Minibinder design against a Hydrogenobaculum phage protein

The target was a phage protein from an unclassified Hydrogenobaculum, possibly a single domain of it.

Target sequence: MEKLELPKDIKDKILATCVNKVLCLEAMKYVYLVKKDDGTLDVAEEFDNIDYHALWFVVLSVVNKARRLLRGESIEDI

Starting binder sequence: SIEGAAEYAVNQFRTLVRRGRPRLADDVLEDVRDYQRQVDPEEVAEFRRHLRRFARRLDPESARRLLAALQ

Computed backbone of the complex, before any changes:
Amino acid sequence: MEKLELPKDIKDKILATCVNKVLCLEAMKYVYLVKKDDGTLDVAEEFDNIDYHALWFVVLSVVNKARRLLRGESIEDI
Amino acid sequence: SIEGAAEYAVNQFRTLVRRGRPRLADDVLEDVRDYQRQVDPEEVAEFRRHLRRFARRLDPESARRLLAALQ
Repeated sequence: MEKLELPKDIKDKILATCVNKVLCLEAMKYVYLVKKDDGTLDVAEEFDNIDYHALWFVVLSVVNKARRLLRGESIEDI
Repeated sequence: SIEGAAEYAVNQFRTLVRRGRPRLADDVLEDVRDYQRQVDPEEVAEFRRHLRRFARRLDPESARRLLAALQ
């Protein structure tokens, strides 16, 4: 599987939804797109700082929002 | 810390409700559910204890919505 950085437009859209933008930017460092062997894209994370649960929570939130954007969904109404 | 994650979730939910961002506030509720699925049972128990404690900072309706996400 090939690991790809999140596109800037996806990162910008996710960041616009964040209350704590500093923590959100830090979380994005752990989130990537993966291109599977069948050519489909999915979202993955490489977070292993198991003691930093607040950042872990934000990483999971970013993953979910990135997945919604890949599916063409809105992460903010209107 | 697990306490930090619970406090973050409560503060996020409260802030988004106050800003009139109901879809984003709902996303926090789903993130709370997802977090509980990702961590081990002892961590879930600790998270729930702290979330219940921090939820007392919320108005009753917001507290009810957030606490419902634990079940």

All structures and binding outcomes here are computed predictions, with no affinity measurements behind them.

Round 1. Q12E was predicted to stabilize the complex relative to the starting design. Gln12, in the binder's first helix, had rested against target Val19. Glu12 kept that contact and added hydrogen bonds to the backbone of target Val19 and Asn20. A carboxylate is a good acceptor for a loop's exposed amide groups, which may explain the gain. This variant became the reference.

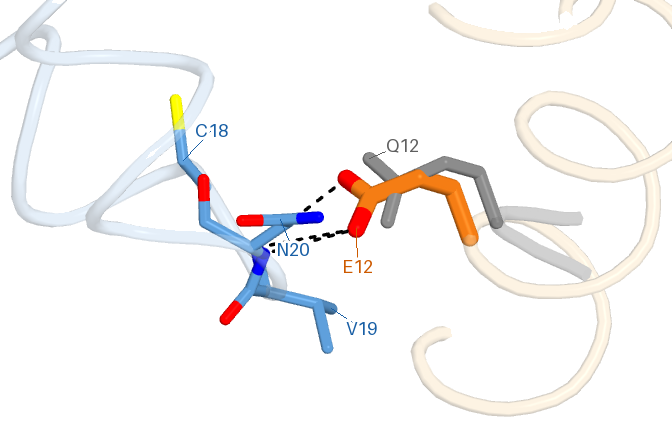
Q12E beside target Cys18, Val19 and Asn20, with the old side chain in gray, the new one in orange and target residues in blue. In every panel, a dashed line is a polar contact in that particular model; the discussion ignores those that don't recur across predictions.

Round 2. R19F left the predicted stability essentially unchanged, and the reference stood. Binder Arg19, in the first helix, only grazed target Val19, and the phenylalanine found no lasting contact, suggesting a peripheral position.

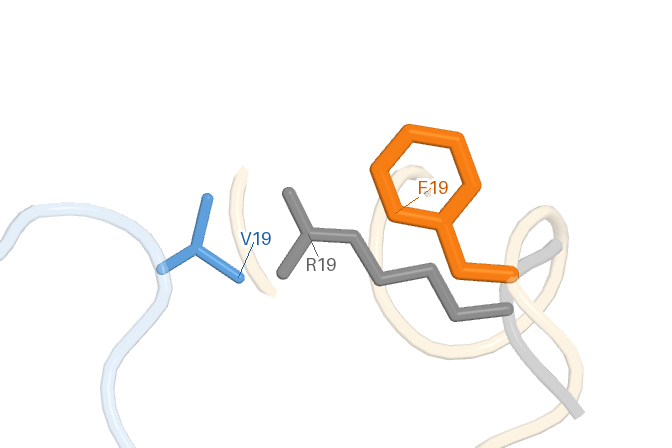
R19F near target Val19.

Round 3. T15W+R21M was predicted to destabilize the complex and was dropped. Binder Trp15 lay against target Val19, as threonine had. In the adjoining binder loop, Met21 traded the arginine's salt bridge with target Glu76 for nonpolar contact with Ile78. Binder Glu12 also lost its bond to target Asn20. Either the added bulk or the lost charge could have been responsible.

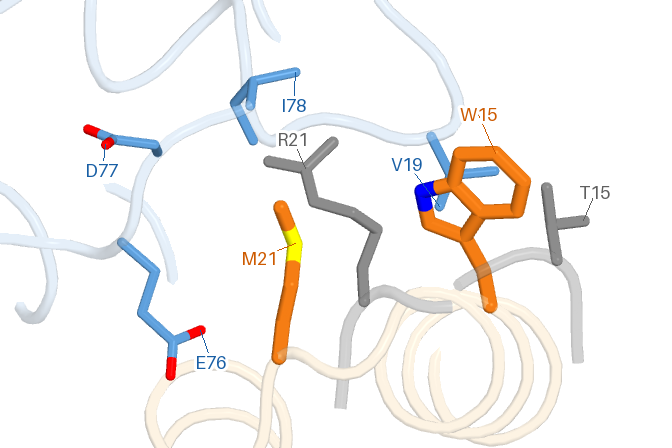
T15W+R21M with target Val19, Glu76, Asp77 and Ile78.

Round 4. D31E strongly destabilized the modelled complex and was rejected. Like the aspartate, Glu31 in the binder's second helix touched target Phe57 and Ser61 and hydrogen-bonded to Ser61. Elsewhere, binder Arg21 lost its salt bridge to target Glu76. The contacts hardly explain so large a penalty, though the extra methylene may have disturbed a close fit.

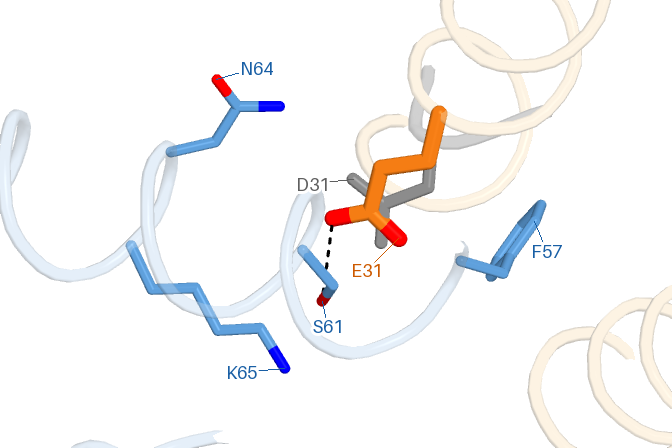
D31E with target Phe57, Ser61, Asn64 and Lys65.

Round 5. A5S+A9E+E12M+L24R was predicted to destabilize the complex severely and was discarded. No reliable binding arrangement emerged. In the reference, binder Ala5, Ala9 and Leu24 lay against target His53, Phe57 and Thr17, respectively. Placing polar or charged groups at these sites while removing the Glu12 carboxylate was plausibly costly, but no single mutation could be blamed.

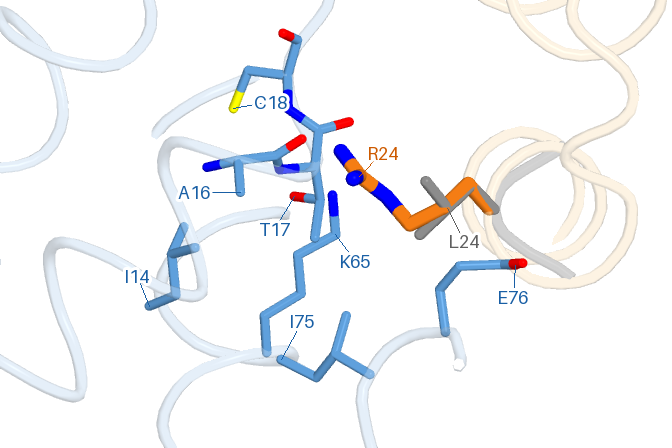
L24R laid onto the reference's pose, near target Thr17, Lys65, Ile75 and Glu76.

Round 6. For I2H+A5W+L16V+V32N, the prediction was a large destabilization, so the reference was kept. The model could not place this binder with any certainty. Binder Ile2 and Ala5 had contacted target His53, Leu16 had met Val19, and Val32 had met Phe57. Crowding by Trp5 and a polar Asn32 beside an aromatic ring were both possible causes.

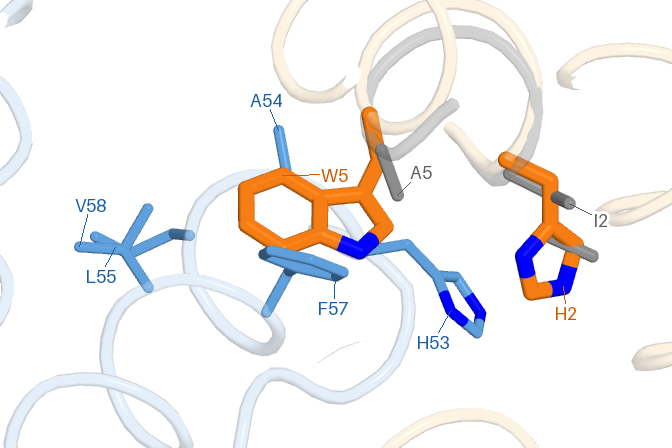
I2H and A5W laid onto the reference's pose, near target His53, Ala54 and Phe57.

Round 7. E12F was predicted to destabilize the complex sharply and was not retained. Binder Phe12 reached target Val19, Asn20 and Val58 but could not make the glutamate's backbone hydrogen bonds. Wider contact did not compensate, perhaps because a bulky, rigid ring fitted poorly against this loop.

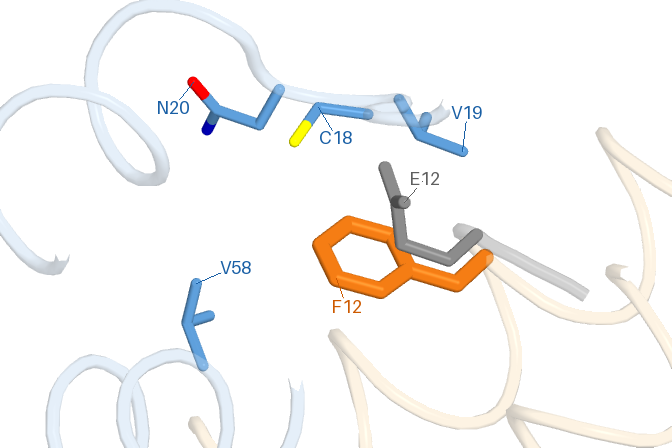
E12F with target Cys18, Val19, Asn20 and Val58.

Round 8. Q38H+V39L stabilized the predicted complex and became the reference. At the end of the binder's second helix, Gln38 had touched target Leu60, whereas His38 also reached Trp56. In the following loop, Leu39 maintained the valine's contact with Trp56. Binder Arg21 switched its salt bridge from target Glu76 to Asp77. Fuller coverage of the hydrophobic Trp56 and Leu60 patch was a likely benefit, although the mutations were not tested separately.

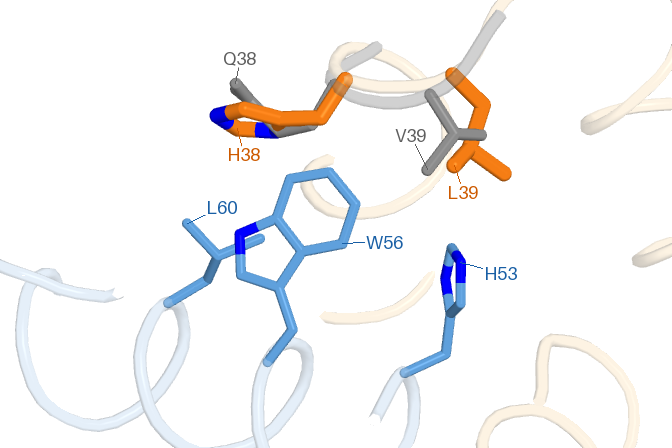
Q38H+V39L with target His53, Trp56 and Leu60.

Round 9. A5L+E12D+R21L+D34R was predicted to destabilize the complex greatly and was set aside. No dependable pose remained. The mutations enlarged binder Ala5 beside target His53, shortened the loop-binding Glu12, removed Arg21's charge near target Asp77, and replaced Asp34, which had hydrogen-bonded to target Asn64. Their individual costs could not be separated.

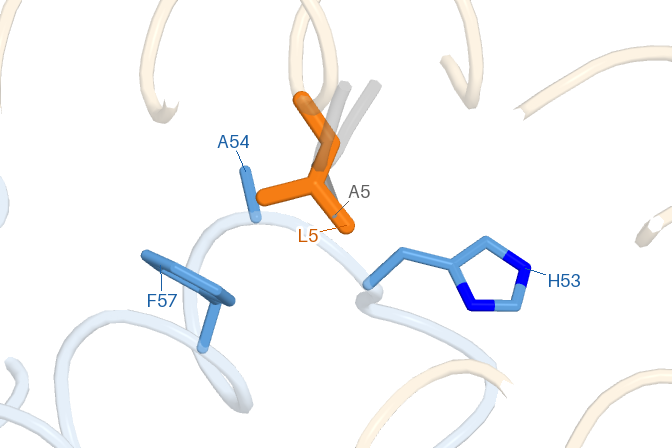
A5L near target His53, Ala54 and Phe57.

Round 10. I2V+E3P+Y8V+H38D lowered the predicted stability, leaving the reference in place. Binder Val2 still met target His53, and position 3 stayed clear of the target. Tyr8 had spanned target Leu23, Phe57 and Val58, but Val8 reached only Ala54 and Phe57. Asp38 merely brushed target Trp56 and Leu60, and binder Glu12 lost its backbone bonds. Thinner hydrophobic coverage, or proline altering the start of the helix, may have outweighed new contacts from binder Asp31 and Tyr35.

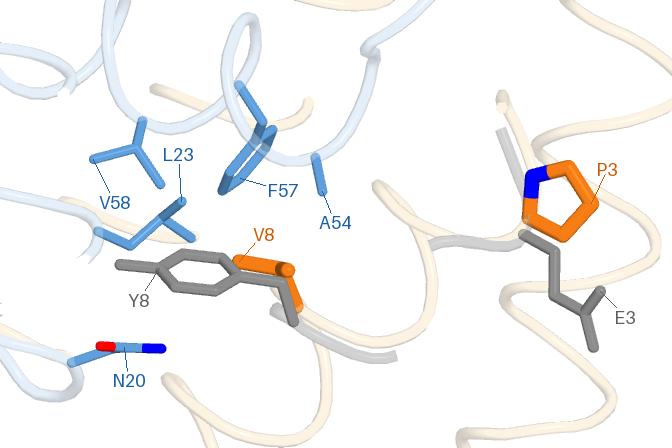
Y8V and E3P, with target Asn20, Leu23, Ala54, Phe57 and Val58.

Round 11. L16H neither stabilized nor destabilized the modelled complex appreciably, and was not adopted in this round. His16, in the binder's first helix, preserved the leucine's contact with target Val19 and added a hydrogen bond to the Thr17 backbone. Backbone bonds to the target's C-terminal loop also shifted. The new bond may only have repaid the cost of stripping water from a more polar side chain.

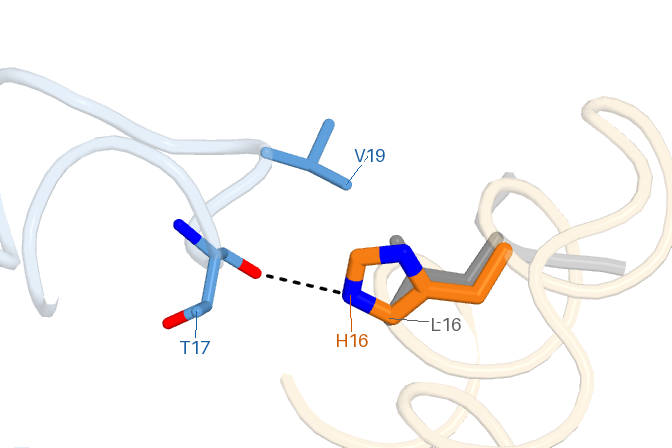
L16H with target Thr17 and Val19.

Round 12. D31Q was predicted to destabilize the complex heavily and was rejected. Binder Gln31 still touched target Phe57 and Ser61 and reached Leu60, but its hydrogen bond moved from Ser61 to Asn64. Binder Glu12 lost its bond to target Asn20, and Arg21 and Arg23 lost theirs to Asp77. Since glutamate had also fared badly, side-chain length seemed to matter here, whatever the charge.

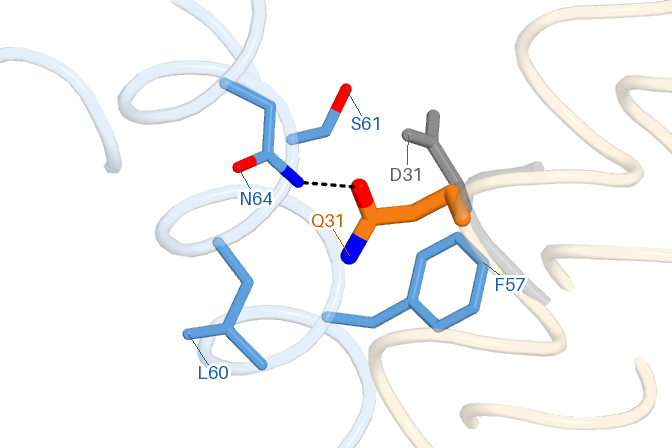
D31Q with target Phe57, Leu60, Ser61 and Asn64.

Round 13. With L16N+Y35F, predicted stability hardly moved, and the reference stayed. In the binder's second helix, Tyr35 had hydrogen-bonded to target His53 and contacted Phe57. Without the hydroxyl, Phe35 nestled among His53, Trp56, Phe57 and Leu60. Meanwhile, binder Asn16 largely withdrew from target Val19, and Glu12 and Arg21 lost polar contacts. Gains and losses may have cancelled.

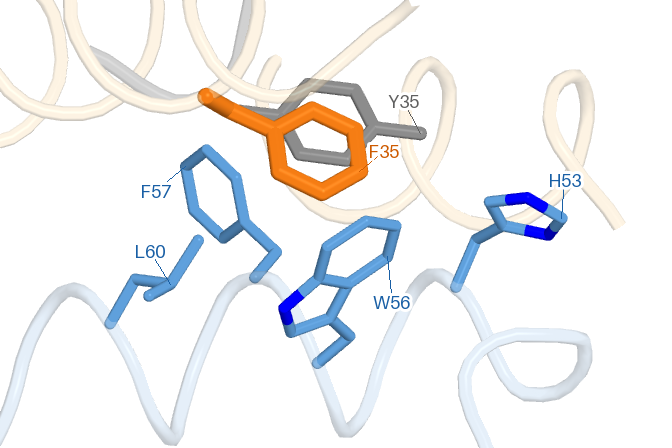
Y35F with target His53, Trp56, Phe57 and Leu60.

Round 14. G4A+L16H+D27N+Y35F was predicted to stabilize the complex and became the reference. Binder Ala4, like the glycine, only skimmed target Ala54, though alanine generally favors a helix. His16 bonded to the target's Thr17 backbone, and Phe35 again filled the aromatic patch. In the second helix, Asn27 gave up the aspartate's salt bridge with target Arg68, instead lying against Arg68 and Ile78 and bonding to the Asp77 and Ile78 backbone. An amide can donate hydrogen bonds as well as accept them, which may suit this acidic tail. Binder Asp31 also gained a bond to target Asn64, while Ser1 and Arg21 lost theirs to Asp51 and Asp77. The credit belonged to the combination.

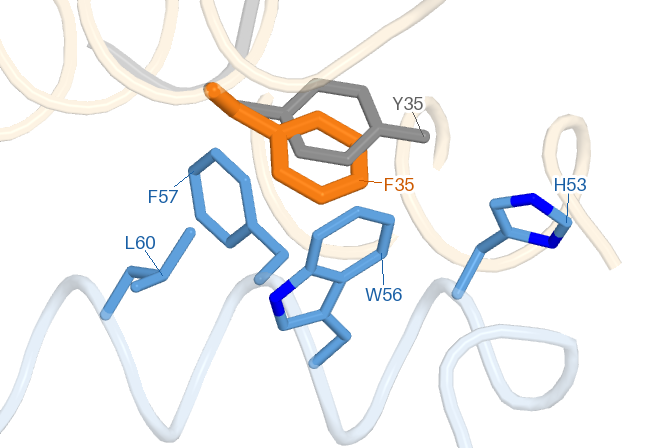
Y35F against target His53, Trp56, Phe57 and Leu60.

Round 15. R23N had no appreciable effect on predicted stability and was not carried forward. Arg23, in the binder's second helix, had formed a salt bridge with target Asp77. Asn23 replaced it with a hydrogen bond to the same residue, suggesting that a neutral polar partner sufficed.

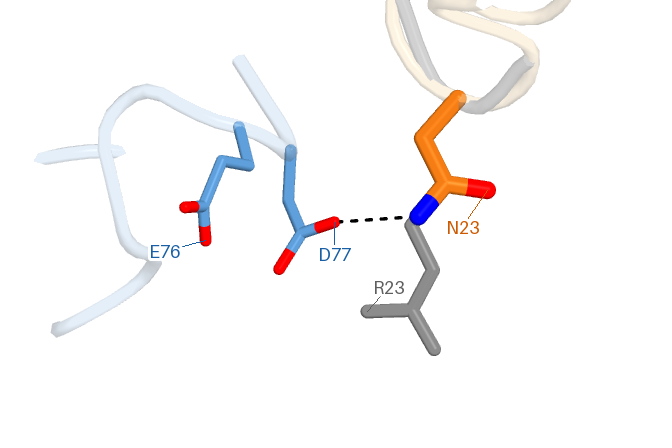
R23N with target Glu76 and Asp77.

Round 16. S1Y+H38L destabilized the computed complex and was dropped. The binder's terminal Ser1 had scarcely reached the target. Tyr1 settled against target His53, while binder Ala5 and Phe35 lost contact with that residue. Leu38 kept target Trp56 but lost Leu60. Tyrosine may have displaced better contacts, or leucine may have covered the patch less well than histidine.

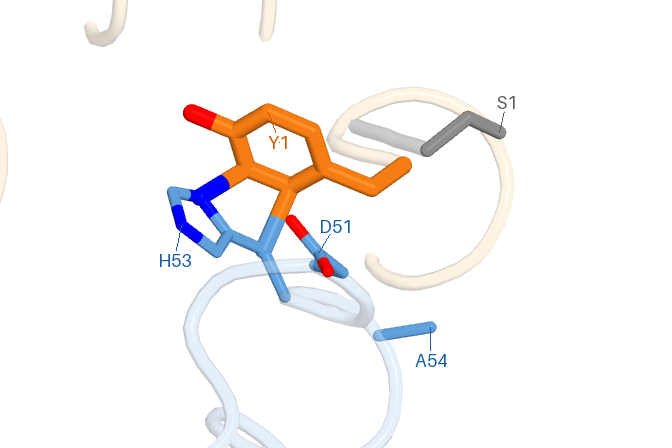
S1Y with target Asp51, His53 and Ala54.

Round 17. E12I+E43K was predicted to leave the complex about as stable, so the reference held. Binder Ile12 kept contact with target Val19 without the glutamate's backbone bonds, and His16 lost its bond to target Thr17. In the third helix, Glu43 had only grazed target His53, and Lys43 made no persistent contact. Unless the lysine compensated, the Glu12 bonds were dispensable here, hinting that the phenylalanine's problem in round 7 had been its size or shape.

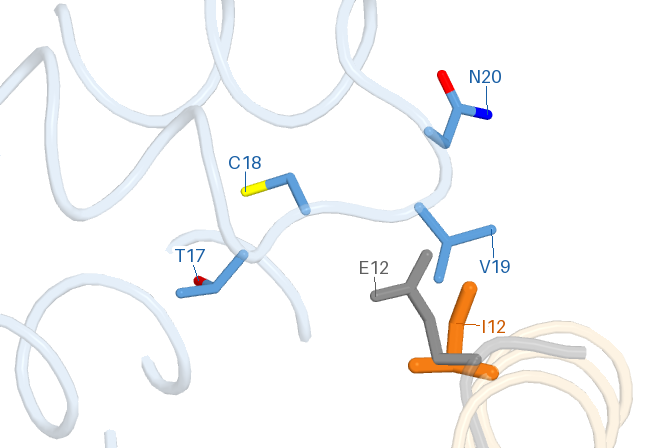
E12I with target Thr17, Cys18, Val19 and Asn20.

Round 18. A5R+D31E brought a large predicted destabilization and was discarded. The binder could no longer be reliably positioned. In the reference, Ala5 sat against target His53, while Asp31 bonded to target Ser61 and Asn64 and formed a salt bridge with Arg68. D31E alone had already been very costly, so the arginine's share was unknown.

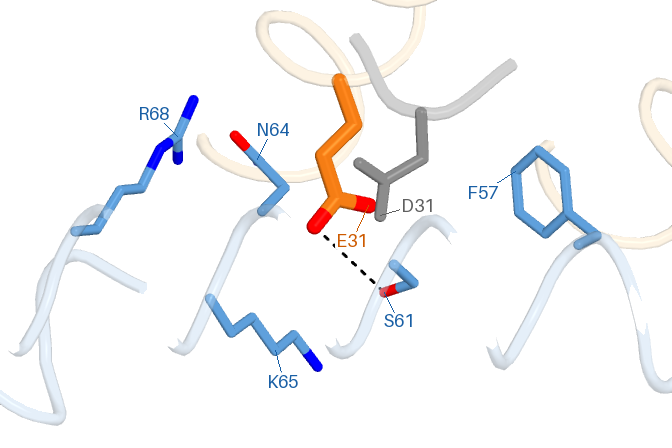
D31E with target Phe57, Ser61, Asn64, Lys65 and Arg68.

Round 19. Y8V+H16F made little difference to predicted stability and was not adopted. Binder Tyr8 had covered target Asn20, Leu23, Phe57 and Val58, whereas Val8 retained only Phe57. Phe16 exchanged the histidine's bond to target Thr17 for contact with Val19, and binder Glu12 lost its backbone bonds. The contacts did not readily explain this tolerance, though the new ring may have offset some losses.

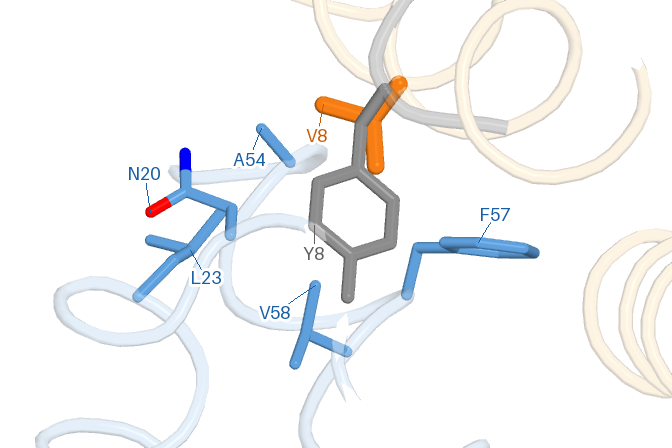
Y8V with target Asn20, Leu23, Ala54, Phe57 and Val58.

The best design was the round 14 reference, carrying G4A+Q12E+L16H+D27N+Y35F+Q38H+V39L. Its interface was modelled with confidence, and its complex was predicted to be far more stable than the starting one.

Final binder sequence: SIEAAAEYAVNEFRTHVRRGRPRLADNVLEDVRDFQRHLDPEEVAEFRRHLRRFARRLDPESARRLLAALQ

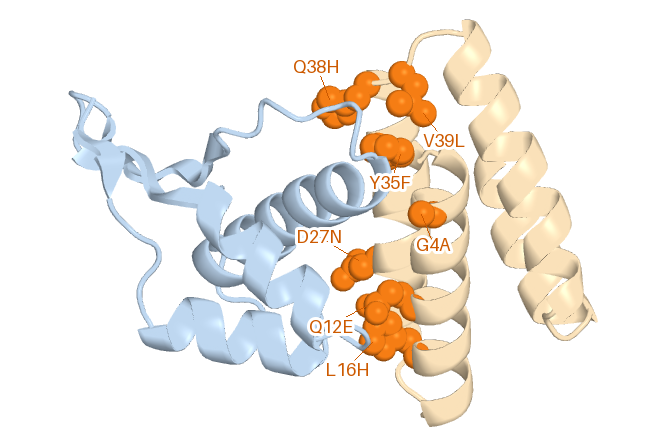
The final complex, with the target in pale blue, the binder in pale orange and side chains that differ from the start as orange spheres.

The predictions favored a binder that covered the target's His53, Trp56, Phe57 and Leu60 surface with closely fitting, mostly nonpolar side chains. Ile2, Ala5, Tyr8, Ala9 and Val32 supplied these contacts from the start, and the best design used Phe35, His38 and Leu39 around target Trp56. Every variant that changed Ala5 fared much worse, although each carried other mutations, so alanine remained the cautious choice.

The clearest preference was for a short aspartate at binder position 31, facing target Ser61, Asn64 and Arg68. Both longer replacements carried large predicted penalties. At the target's Val19 loop, the predictions favored Glu12, tolerated isoleucine in one combination and strongly disfavored phenylalanine. Along the target's C-terminal tail, the best design offered hydrogen-bond donors through Arg23 and Asn27, and a positive charge at 23 appeared optional. Binder positions 16 and 19 looked permissive. The changes to avoid were lengthening Asp31, placing a bulky ring at 12, and reworking several snug contacts at once with larger or more polar residues.